# Sequence Changes in a Minibinder Against Aspartate 1-Decarboxylase

The target is bacterial aspartate 1-decarboxylase; the sequence used may be a single domain of it.

Target sequence: MLKRMCTAKIANAYITKAELHYEGSCGIDAGVLEASGILPYEMVLIANVTNGRRFETYTIPEPAGSGAFCLYGGAAHMGAPGDEIIIMAYGYLNEGEVAKFKAPKVVRLAAKNKLP

Starting binder sequence: GEEVFEEIRELLREALKDAPGVEEQADYVASRMRKYVEEGESPIVYLIDERGRPSIVELPPDAELVLELLREALEELKEEGRPPRVIFPRPVNN

In silico complex, binder last:
Amino acid sequence: MLKRMCTAKIANAYITKAELHYEGSCGIDAGVLEASGILPYEMVLIANVTNGRRFETYTIPEPAGSGAFCLYGGAAHMGAPGDEIIIMAYGYLNEGEVAKFKAPKVVRLAAKNKLP
Amino acid sequence: GEEVFEEIRELLREALKDAPGVEEQADYVASRMRKYVEEGESPIVYLIDERGRPSIVELPPDAELVLELLREALEELKEEGRPPRVIFPRPVNN
Repeated sequence: MLKRMCTAKIANAYITKAELHYEGSCGIDAGVLEASGILPYEMVLIANVTNGRRFETYTIPEPAGSGAFCLYGGAAHMGAPGDEIIIMAYGYLNEGEVAKFKAPKVVRLAAKNKLP
Repeated sequence: GEEVFEEIRELLREALKDAPGVEEQADYVASRMRKYVEEGESPIVYLIDERGRPSIVELPPDAELVLELLREALEELKEEGRPPRVIFPRPVNN
């Protein structure tokens, strides 16, 4: 039996752009992607703290150091620049992996979406 | 050595000349590729154009081969009219 476990979380992030006509779904500053261990194209759950919406999409990298957090395509309907979001990645863990699992890797951003 | 990664940085700057944050991106990418190569890890490099379309290249953990193969991939994208807007390296299996 596999358990769906939250394996990584990006907290205290703020949307910088919503763009309907672009490839992808959630653009994330490459430095933040690296720090969280979330891979390009990995599916994530995004919770919009500002408006209460939750949705799933995949990630793509944005220029490192830009502080960019972008909603693209259909995801652009789910938030606006300035909204606070939480991004959660998950994995399917077997019994042995669950037994060793402690907590998700958490990246909590500083002001302007900077790494602490 | 050091000269090869400086050449890689310059290659990245030229490829990203019309992209946002050219200097910051080039420095970041070159630094991470250097780290992976020095640790013996193969870089996987995502070259993402202005429309979000990826080109993905796995490179050996050898600085001169990284330069040579990355140059080739970037030249191919330039010929296709798809210069990268974002470049993101990661190590294989991390």

The structures and effects described here were computed by structure prediction, not measured, and may not reflect real binding.

## 1. R32Y + V86D

Affinity of the binder for the target following R32Y + V86D, with the starting design as the parent sequence, was predicted to decrease greatly. In the parent, R32 on helix 2 formed a salt bridge with the target's E34, and V86 on strand 3 lay against P61, E62 and P63. The candidate was not placed confidently, so its new contacts cannot be read. Tyrosine cannot supply the positive charge that paired with E34, and D86 would bring a negative charge towards E62; either may have contributed.

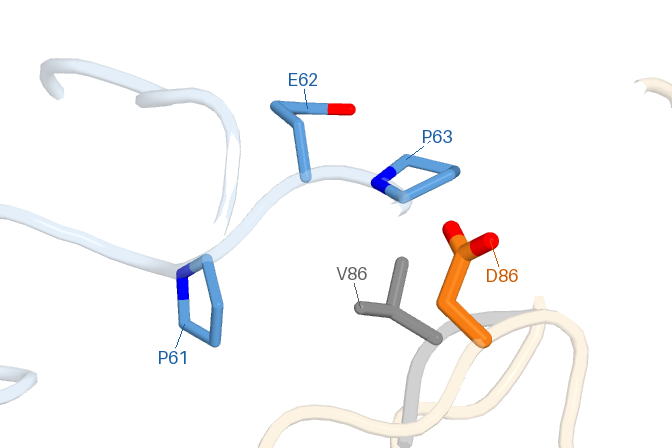
Close-up of V86D laid onto the earlier design's pose, with the old side chain in gray, the new one in orange and target residues P61, E62 and P63 in blue. Here and below, any dashes link polar atoms that lie close in one sampled model; only those that persist from model to model count as bonds in the text.

## 2. P20A + Y46F + I48Q

Owing to P20A + Y46F + I48Q, the complex was predicted to weaken greatly, and the starting design remained the parent sequence. P20, in a loop, had rested on the target's P63, a contact that A20 almost lost. On strand 1, F46 kept its predecessor's contacts with P40 and Y41, while Q48 still touched P61 and added a side-chain hydrogen bond to its backbone. The smaller alanine may have cost some contact, but the three changes were not separated, and these modest differences do not account for so large a loss.

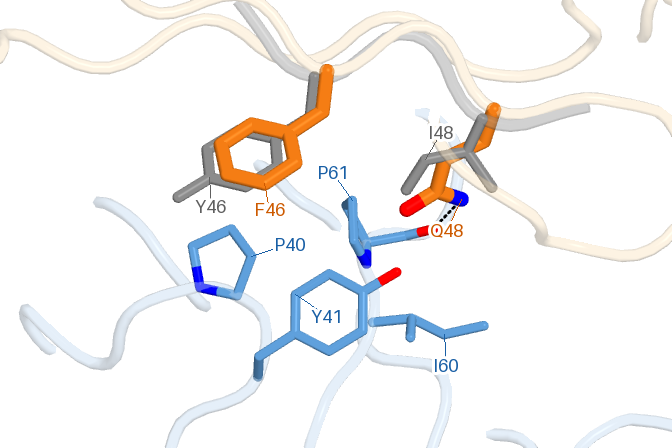
Close-up of Y46F and I48Q with target residues P40, Y41, I60 and P61.

## 3. Y46K + F88E

With Y46K + F88E in the binder, the complex was expected to form far less readily, so neither change was kept. Y46 on strand 1 had covered the target's P40 and Y41; F88 on strand 3 had sat among A30, L33, P40 and P61. No reliable arrangement was predicted for the replacements. Both put a charge where an aromatic ring had met a largely nonpolar surface, a plausible reason for the loss, though the pair does not show which mattered more.

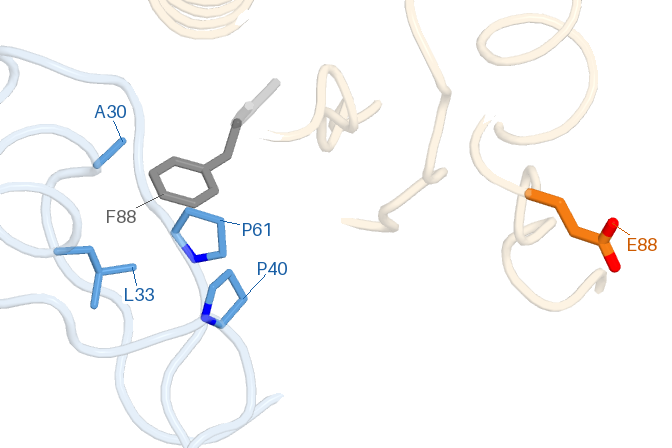
Close-up of F88E laid onto the earlier design's pose, with target residues A30, L33, P40 and P61.

## 4. R85Y

Binding to the target under R85Y, a single change on strand 3, was predicted to be impaired, and the parent sequence stood. R85 had formed a salt bridge with the target's E62 and a hydrogen bond to Y22, despite lying near the like-charged K17. Y85 lost both interactions and rested on P63 instead. The loss of the positive charge facing E62 probably outweighed the new contact.

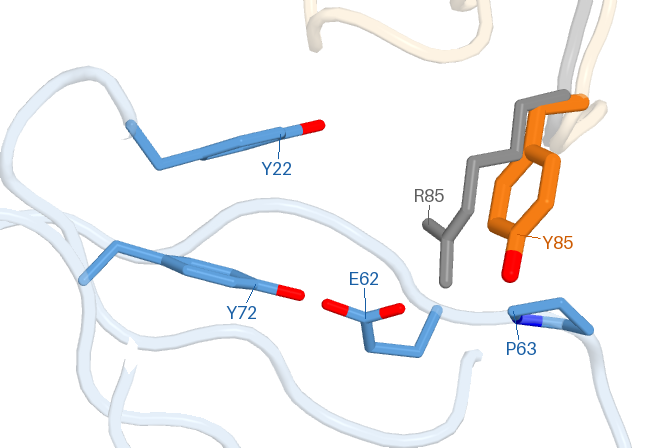
Close-up of R85Y with target residues Y22, E62, P63 and Y72.

## 5. N94I

In the presence of N94I, at the binder's C-terminal end, binding to the target appeared enhanced in the prediction, and the candidate became the new parent sequence. N94 had only grazed the target's L39, whereas I94 lay firmly against it. The larger side chain probably fills more of the space beside this leucine.

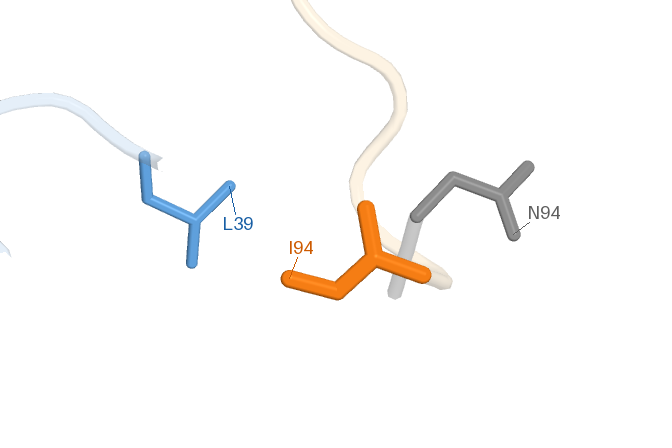
Close-up of N94I with target residue L39.

## 6. P91A

Affinity of the binder for the target following P91A, with the N94I design as the parent sequence, was predicted to decrease. The change was not carried forward. Neither P91, at the end of strand 3, nor A91 made a steady contact with the target, so the interface contacts do not explain the result.

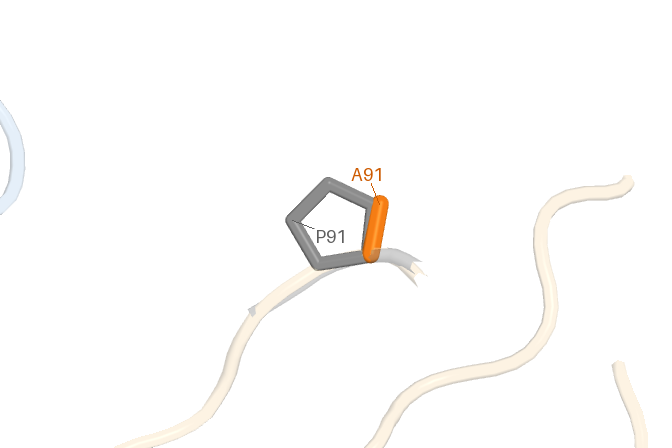
Close-up of P91A, where no target residue is close enough to be drawn.

## 7. Q25F + E50K + G52F

Owing to Q25F + E50K + G52F, the complex was predicted to weaken greatly, leaving the parent sequence unchanged. Q25 on helix 2 had rested on the target's P63. E50 and G52, at the turn between strands 1 and 2, had made only marginal contacts: E50 with Y22, and G52 with Y22, E23 and Y41. The candidate had no dependable predicted pose. Two bulky phenylalanines may have been hard to accommodate, but the three changes cannot be told apart.

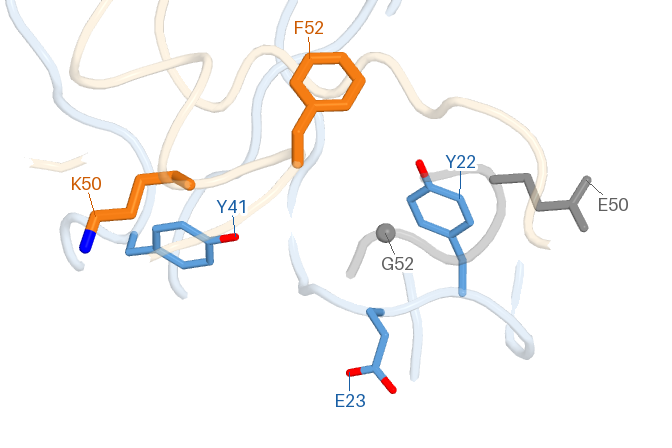
Close-up of G52F and E50K laid onto the earlier design's pose, with target residues Y22, E23 and Y41.

## 8. E24N + Q25H + F88L

With E24N + Q25H + F88L in the binder, the complex was expected to form far less readily, and the parent sequence was retained. On helix 2, E24 had touched the target's G65 and Q25 its P63; on strand 3, F88 had covered A30, L33, P40 and P61. None of the replacements could be placed with confidence. Leucine is nonpolar but lacks phenylalanine's ring, so poorer coverage at 88 is one possible cause among three.

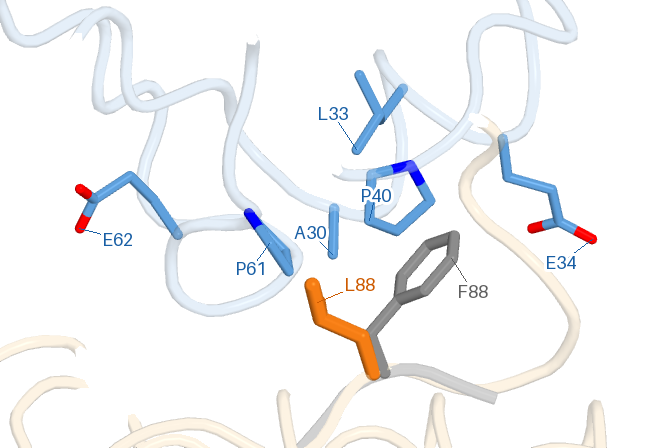
Close-up of F88L laid onto the earlier design's pose, with target residues A30, L33, E34, P40, P61 and E62.

## 9. Q25F + G52K + F88T

Binding to the target under Q25F + G52K + F88T was predicted to be severely impaired, so none of these changes was adopted. The parent's Q25 had met the target's P63, G52 had only brushed Y22, E23 and Y41, and F88 had made broad contact with A30, L33, P40 and P61. The new interface was too uncertain to interpret. Threonine is smaller and more polar than phenylalanine, which may have mattered, but the other two changes could have contributed as well.

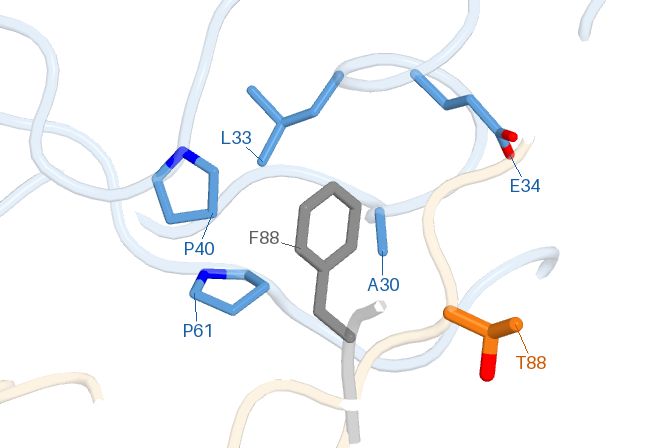
Close-up of F88T with target residues A30, L33, E34, P40 and P61.

## 10. I94Q

In the presence of I94Q, binding to the target appeared essentially unaffected in the prediction, and the parent sequence, with I94, was kept. Both side chains lay against the target's L39. Glutamine is polar but similar in reach to isoleucine, which suggests that reaching L39 matters more here than being strictly nonpolar.

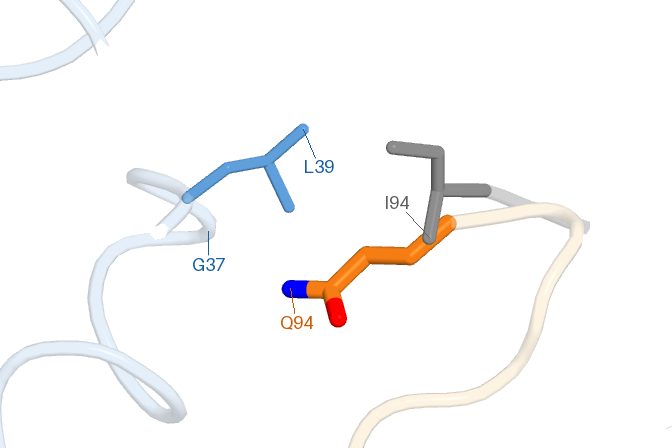
Close-up of I94Q with target residues G37 and L39.

## 11. R32H + D49V

Affinity of the binder for the target following R32H + D49V, relative to the parent sequence, was predicted to decrease greatly. Neither change was kept. R32 on helix 2 had paired with the target's E34 through a salt bridge, while D49 at the end of strand 1 had barely reached Y22. The candidate's pose was unreliable. Histidine is shorter than arginine and often uncharged, so a weaker pairing with E34 is a reasonable suspicion, but D49V was not tested separately.

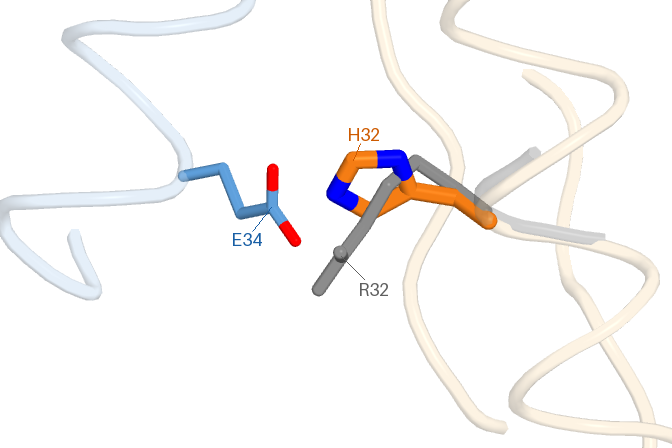
Close-up of R32H laid onto the earlier design's pose, with target residue E34.

## 12. Y46R

Owing to Y46R, a single change on strand 1, the complex was predicted to weaken greatly, and Y46 was retained. Y46 had covered the target's P40 and Y41; the model gave no trustworthy position for R46. With no other change present, the loss can be assigned to this position. A flexible, charged side chain probably replaces a flat aromatic ring poorly against proline and tyrosine.

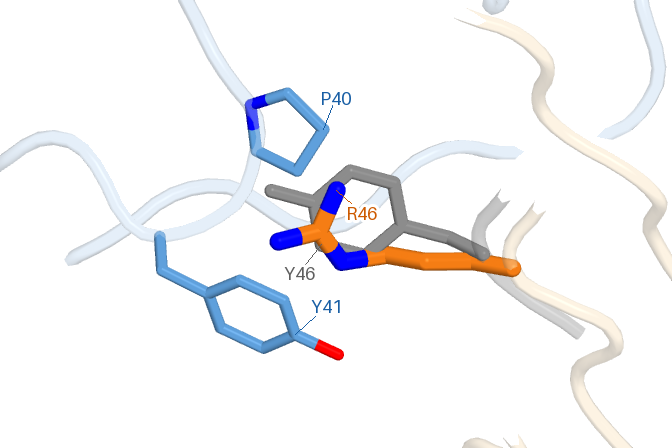
Close-up of Y46R with target residues P40 and Y41.

## 13. Y46K + R51Y

With Y46K + R51Y in the binder, the complex was expected to form far less readily, and the parent sequence remained in place. Y46 had rested on the target's P40 and Y41, and R51, in the turn after strand 1, had formed a backbone-to-backbone hydrogen bond with E23. Neither contact could be confirmed in the candidate. Lysine, like arginine, swaps the ring at 46 for a charged chain, a likely contributor, although the effect of R51Y remains unknown.

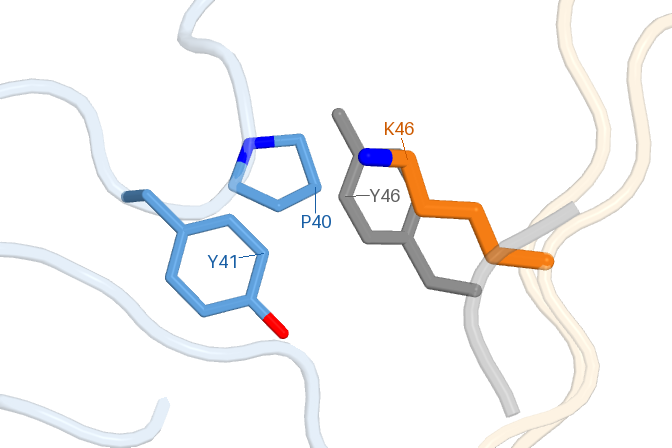
Close-up of Y46K with target residues P40 and Y41.

## 14. E24T + I48K + F88V

Binding to the target under E24T + I48K + F88V was predicted to be severely impaired, and all three changes were dropped. In the parent, E24 touched the target's G65, I48 lay on P61, and F88 spanned A30, L33, P40 and P61. The candidate's pose was not dependable. Lysine brings a charge to a nonpolar contact, and valine is much smaller than phenylalanine; both are plausible causes that the combination leaves unresolved.

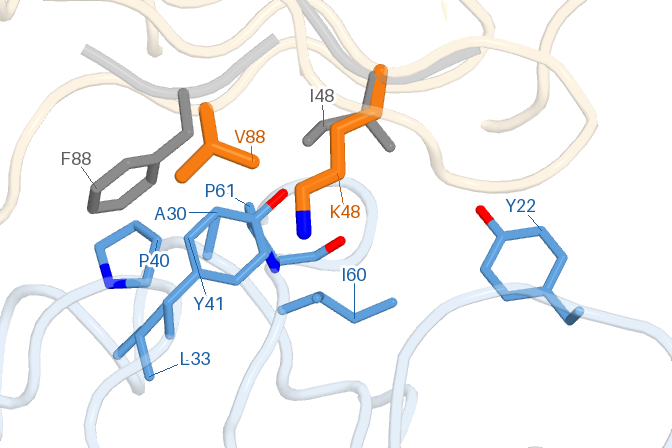
Close-up of F88V and I48K laid onto the earlier design's pose, with target residues Y22, A30, L33, P40, Y41, I60 and P61.

## 15. Q25E

In the presence of Q25E, a single change on helix 2, binding to the target appeared greatly diminished in the prediction, so Q25 stayed. E25 still rested on the target's P63, but nearby P20 lost its contact with P63 and E24 its contact with G65. The new negative charge sits directly beside that of E24, which may have disturbed this edge of the interface.

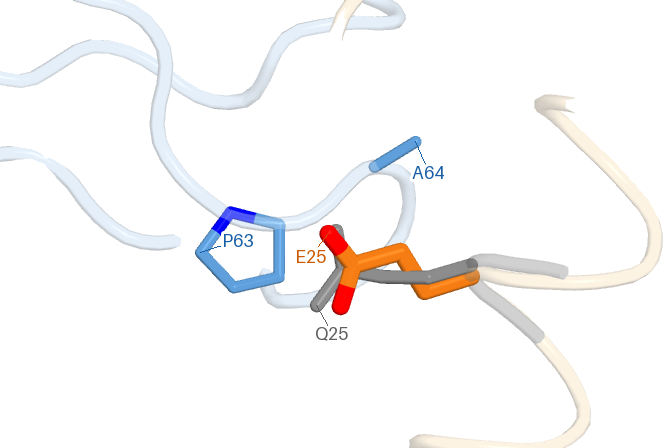
Close-up of Q25E with target residues P63 and A64.

## 16. G52R + V86A

Affinity of the binder for the target following G52R + V86A, relative to the parent sequence, was predicted to increase, and both changes were carried forward. On strand 2, G52 had only grazed the target's Y22, E23 and Y41. R52 lay against Y22, I60 and Y72 and formed a hydrogen bond to Y72, despite sitting near the like-charged K17. On strand 3, A86 kept contact with E62 and P63 but gave up P61, while R85 gained contact with P63 and F88 with E34. The long arginine probably adds useful contact, though the share due to V86A is unknown.

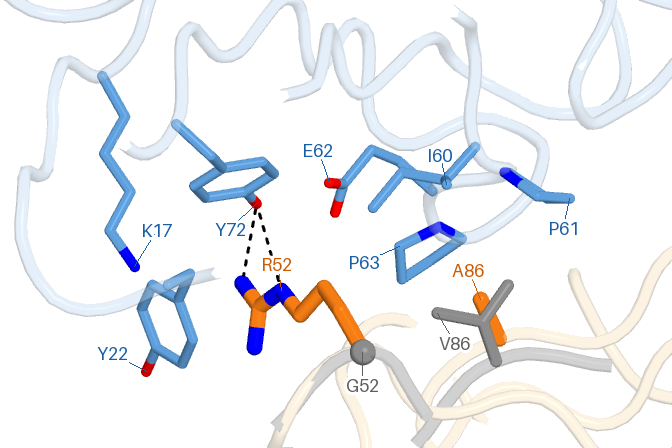
Close-up of G52R and V86A with target residues K17, Y22, I60, P61, E62, P63 and Y72.

## 17. G21H + F88Y + P89I

Owing to G21H + F88Y + P89I, the complex was predicted to strengthen, and the candidate became the parent sequence. G21, in a loop, had made no steady contact; H21 met the target's P63, G65 and S66. On strand 3, Y88 kept its predecessor's contacts with A30, L33, P40 and P61 but not E34, and residue 89 touched nothing steadily before or after. Y28 lost its hydrogen bond to E34 and its contact with G31, gaining A30. The added contact from H21 may have helped, but the changes were not separated.

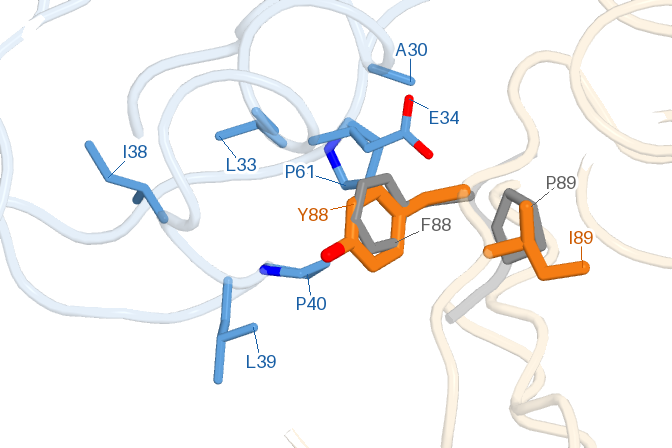
Close-up of F88Y and P89I with target residues A30, L33, E34, I38, L39, P40 and P61.

## 18. R52E + I94N

With R52E + I94N in the binder, the complex was expected to form less readily, so R52 and I94 were kept. E52 still touched the target's Y22 and I60, but exchanged the hydrogen bond to Y72 for one to S25 and a backbone one to Y41. N94 lost L39 and barely reached E34. Elsewhere, Y28 regained its hydrogen bond to E34, while Y46 lost contact with Y41. E52 now lay near the like-charged E23, a possible source of strain, though I94N may also have contributed.

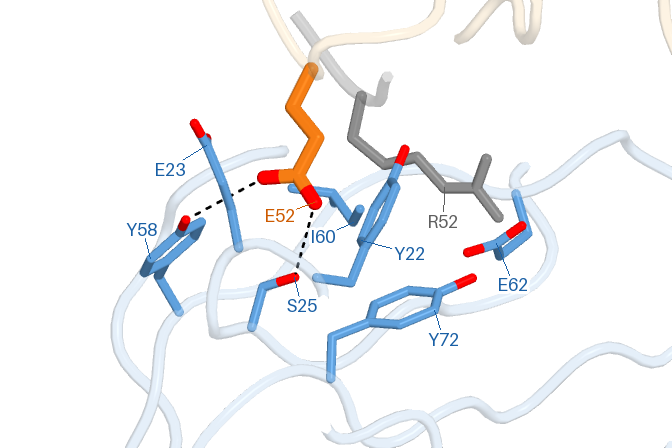
Close-up of R52E with target residues Y22, E23, S25, Y58, I60, E62 and Y72.

## Best design and what the target favors

The best design overall was the one carrying N94I, G52R, V86A, G21H, F88Y and P89I, predicted to bind far better than the starting design.

Final binder sequence: GEEVFEEIRELLREALKDAPHVEEQADYVASRMRKYVEEGESPIVYLIDERRRPSIVELPPDAELVLELLREALEELKEEGRPPRAIYIRPVNI

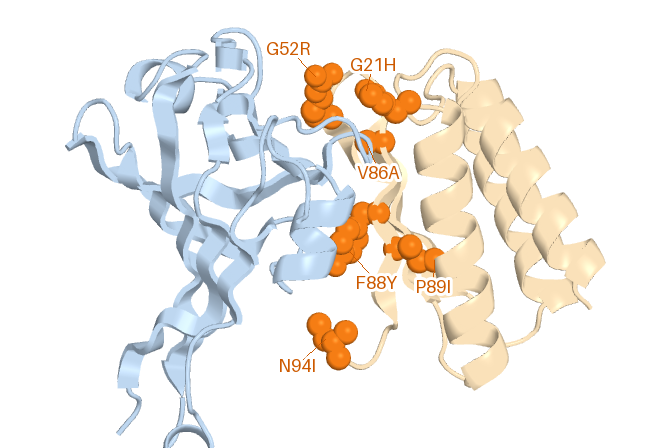
The whole final complex, with the target in pale blue, the binder in pale orange and the side chains that differ from the start as orange spheres.

The predictions favor aromatic side chains at binder positions 46 and 88, where they cover the target's P40 and Y41, and its A30, L33, P40 and P61, respectively. Lysine or arginine at 46 is best avoided. At 88, phenylalanine and tyrosine both appeared in favorable designs, whereas glutamate, leucine, threonine and valine appeared only in poor combinations.

Arginine suits position 85, facing the target's E62, and probably position 32, facing E34, although changes at 32 were never tested alone. Arginine at 52 is favored for its reach to Y22, I60 and Y72, with some doubt because it arrived together with V86A. Position 86 tolerates a small nonpolar residue; aspartate there accompanied a large loss.

Along the edge formed by P63 and G65, the predictions support keeping Q25, avoiding glutamate there, and perhaps using histidine at 21. Position 94 needs a side chain long enough to rest on L39, whether isoleucine or glutamine. P91 is also worth keeping, even though its contacts do not show why.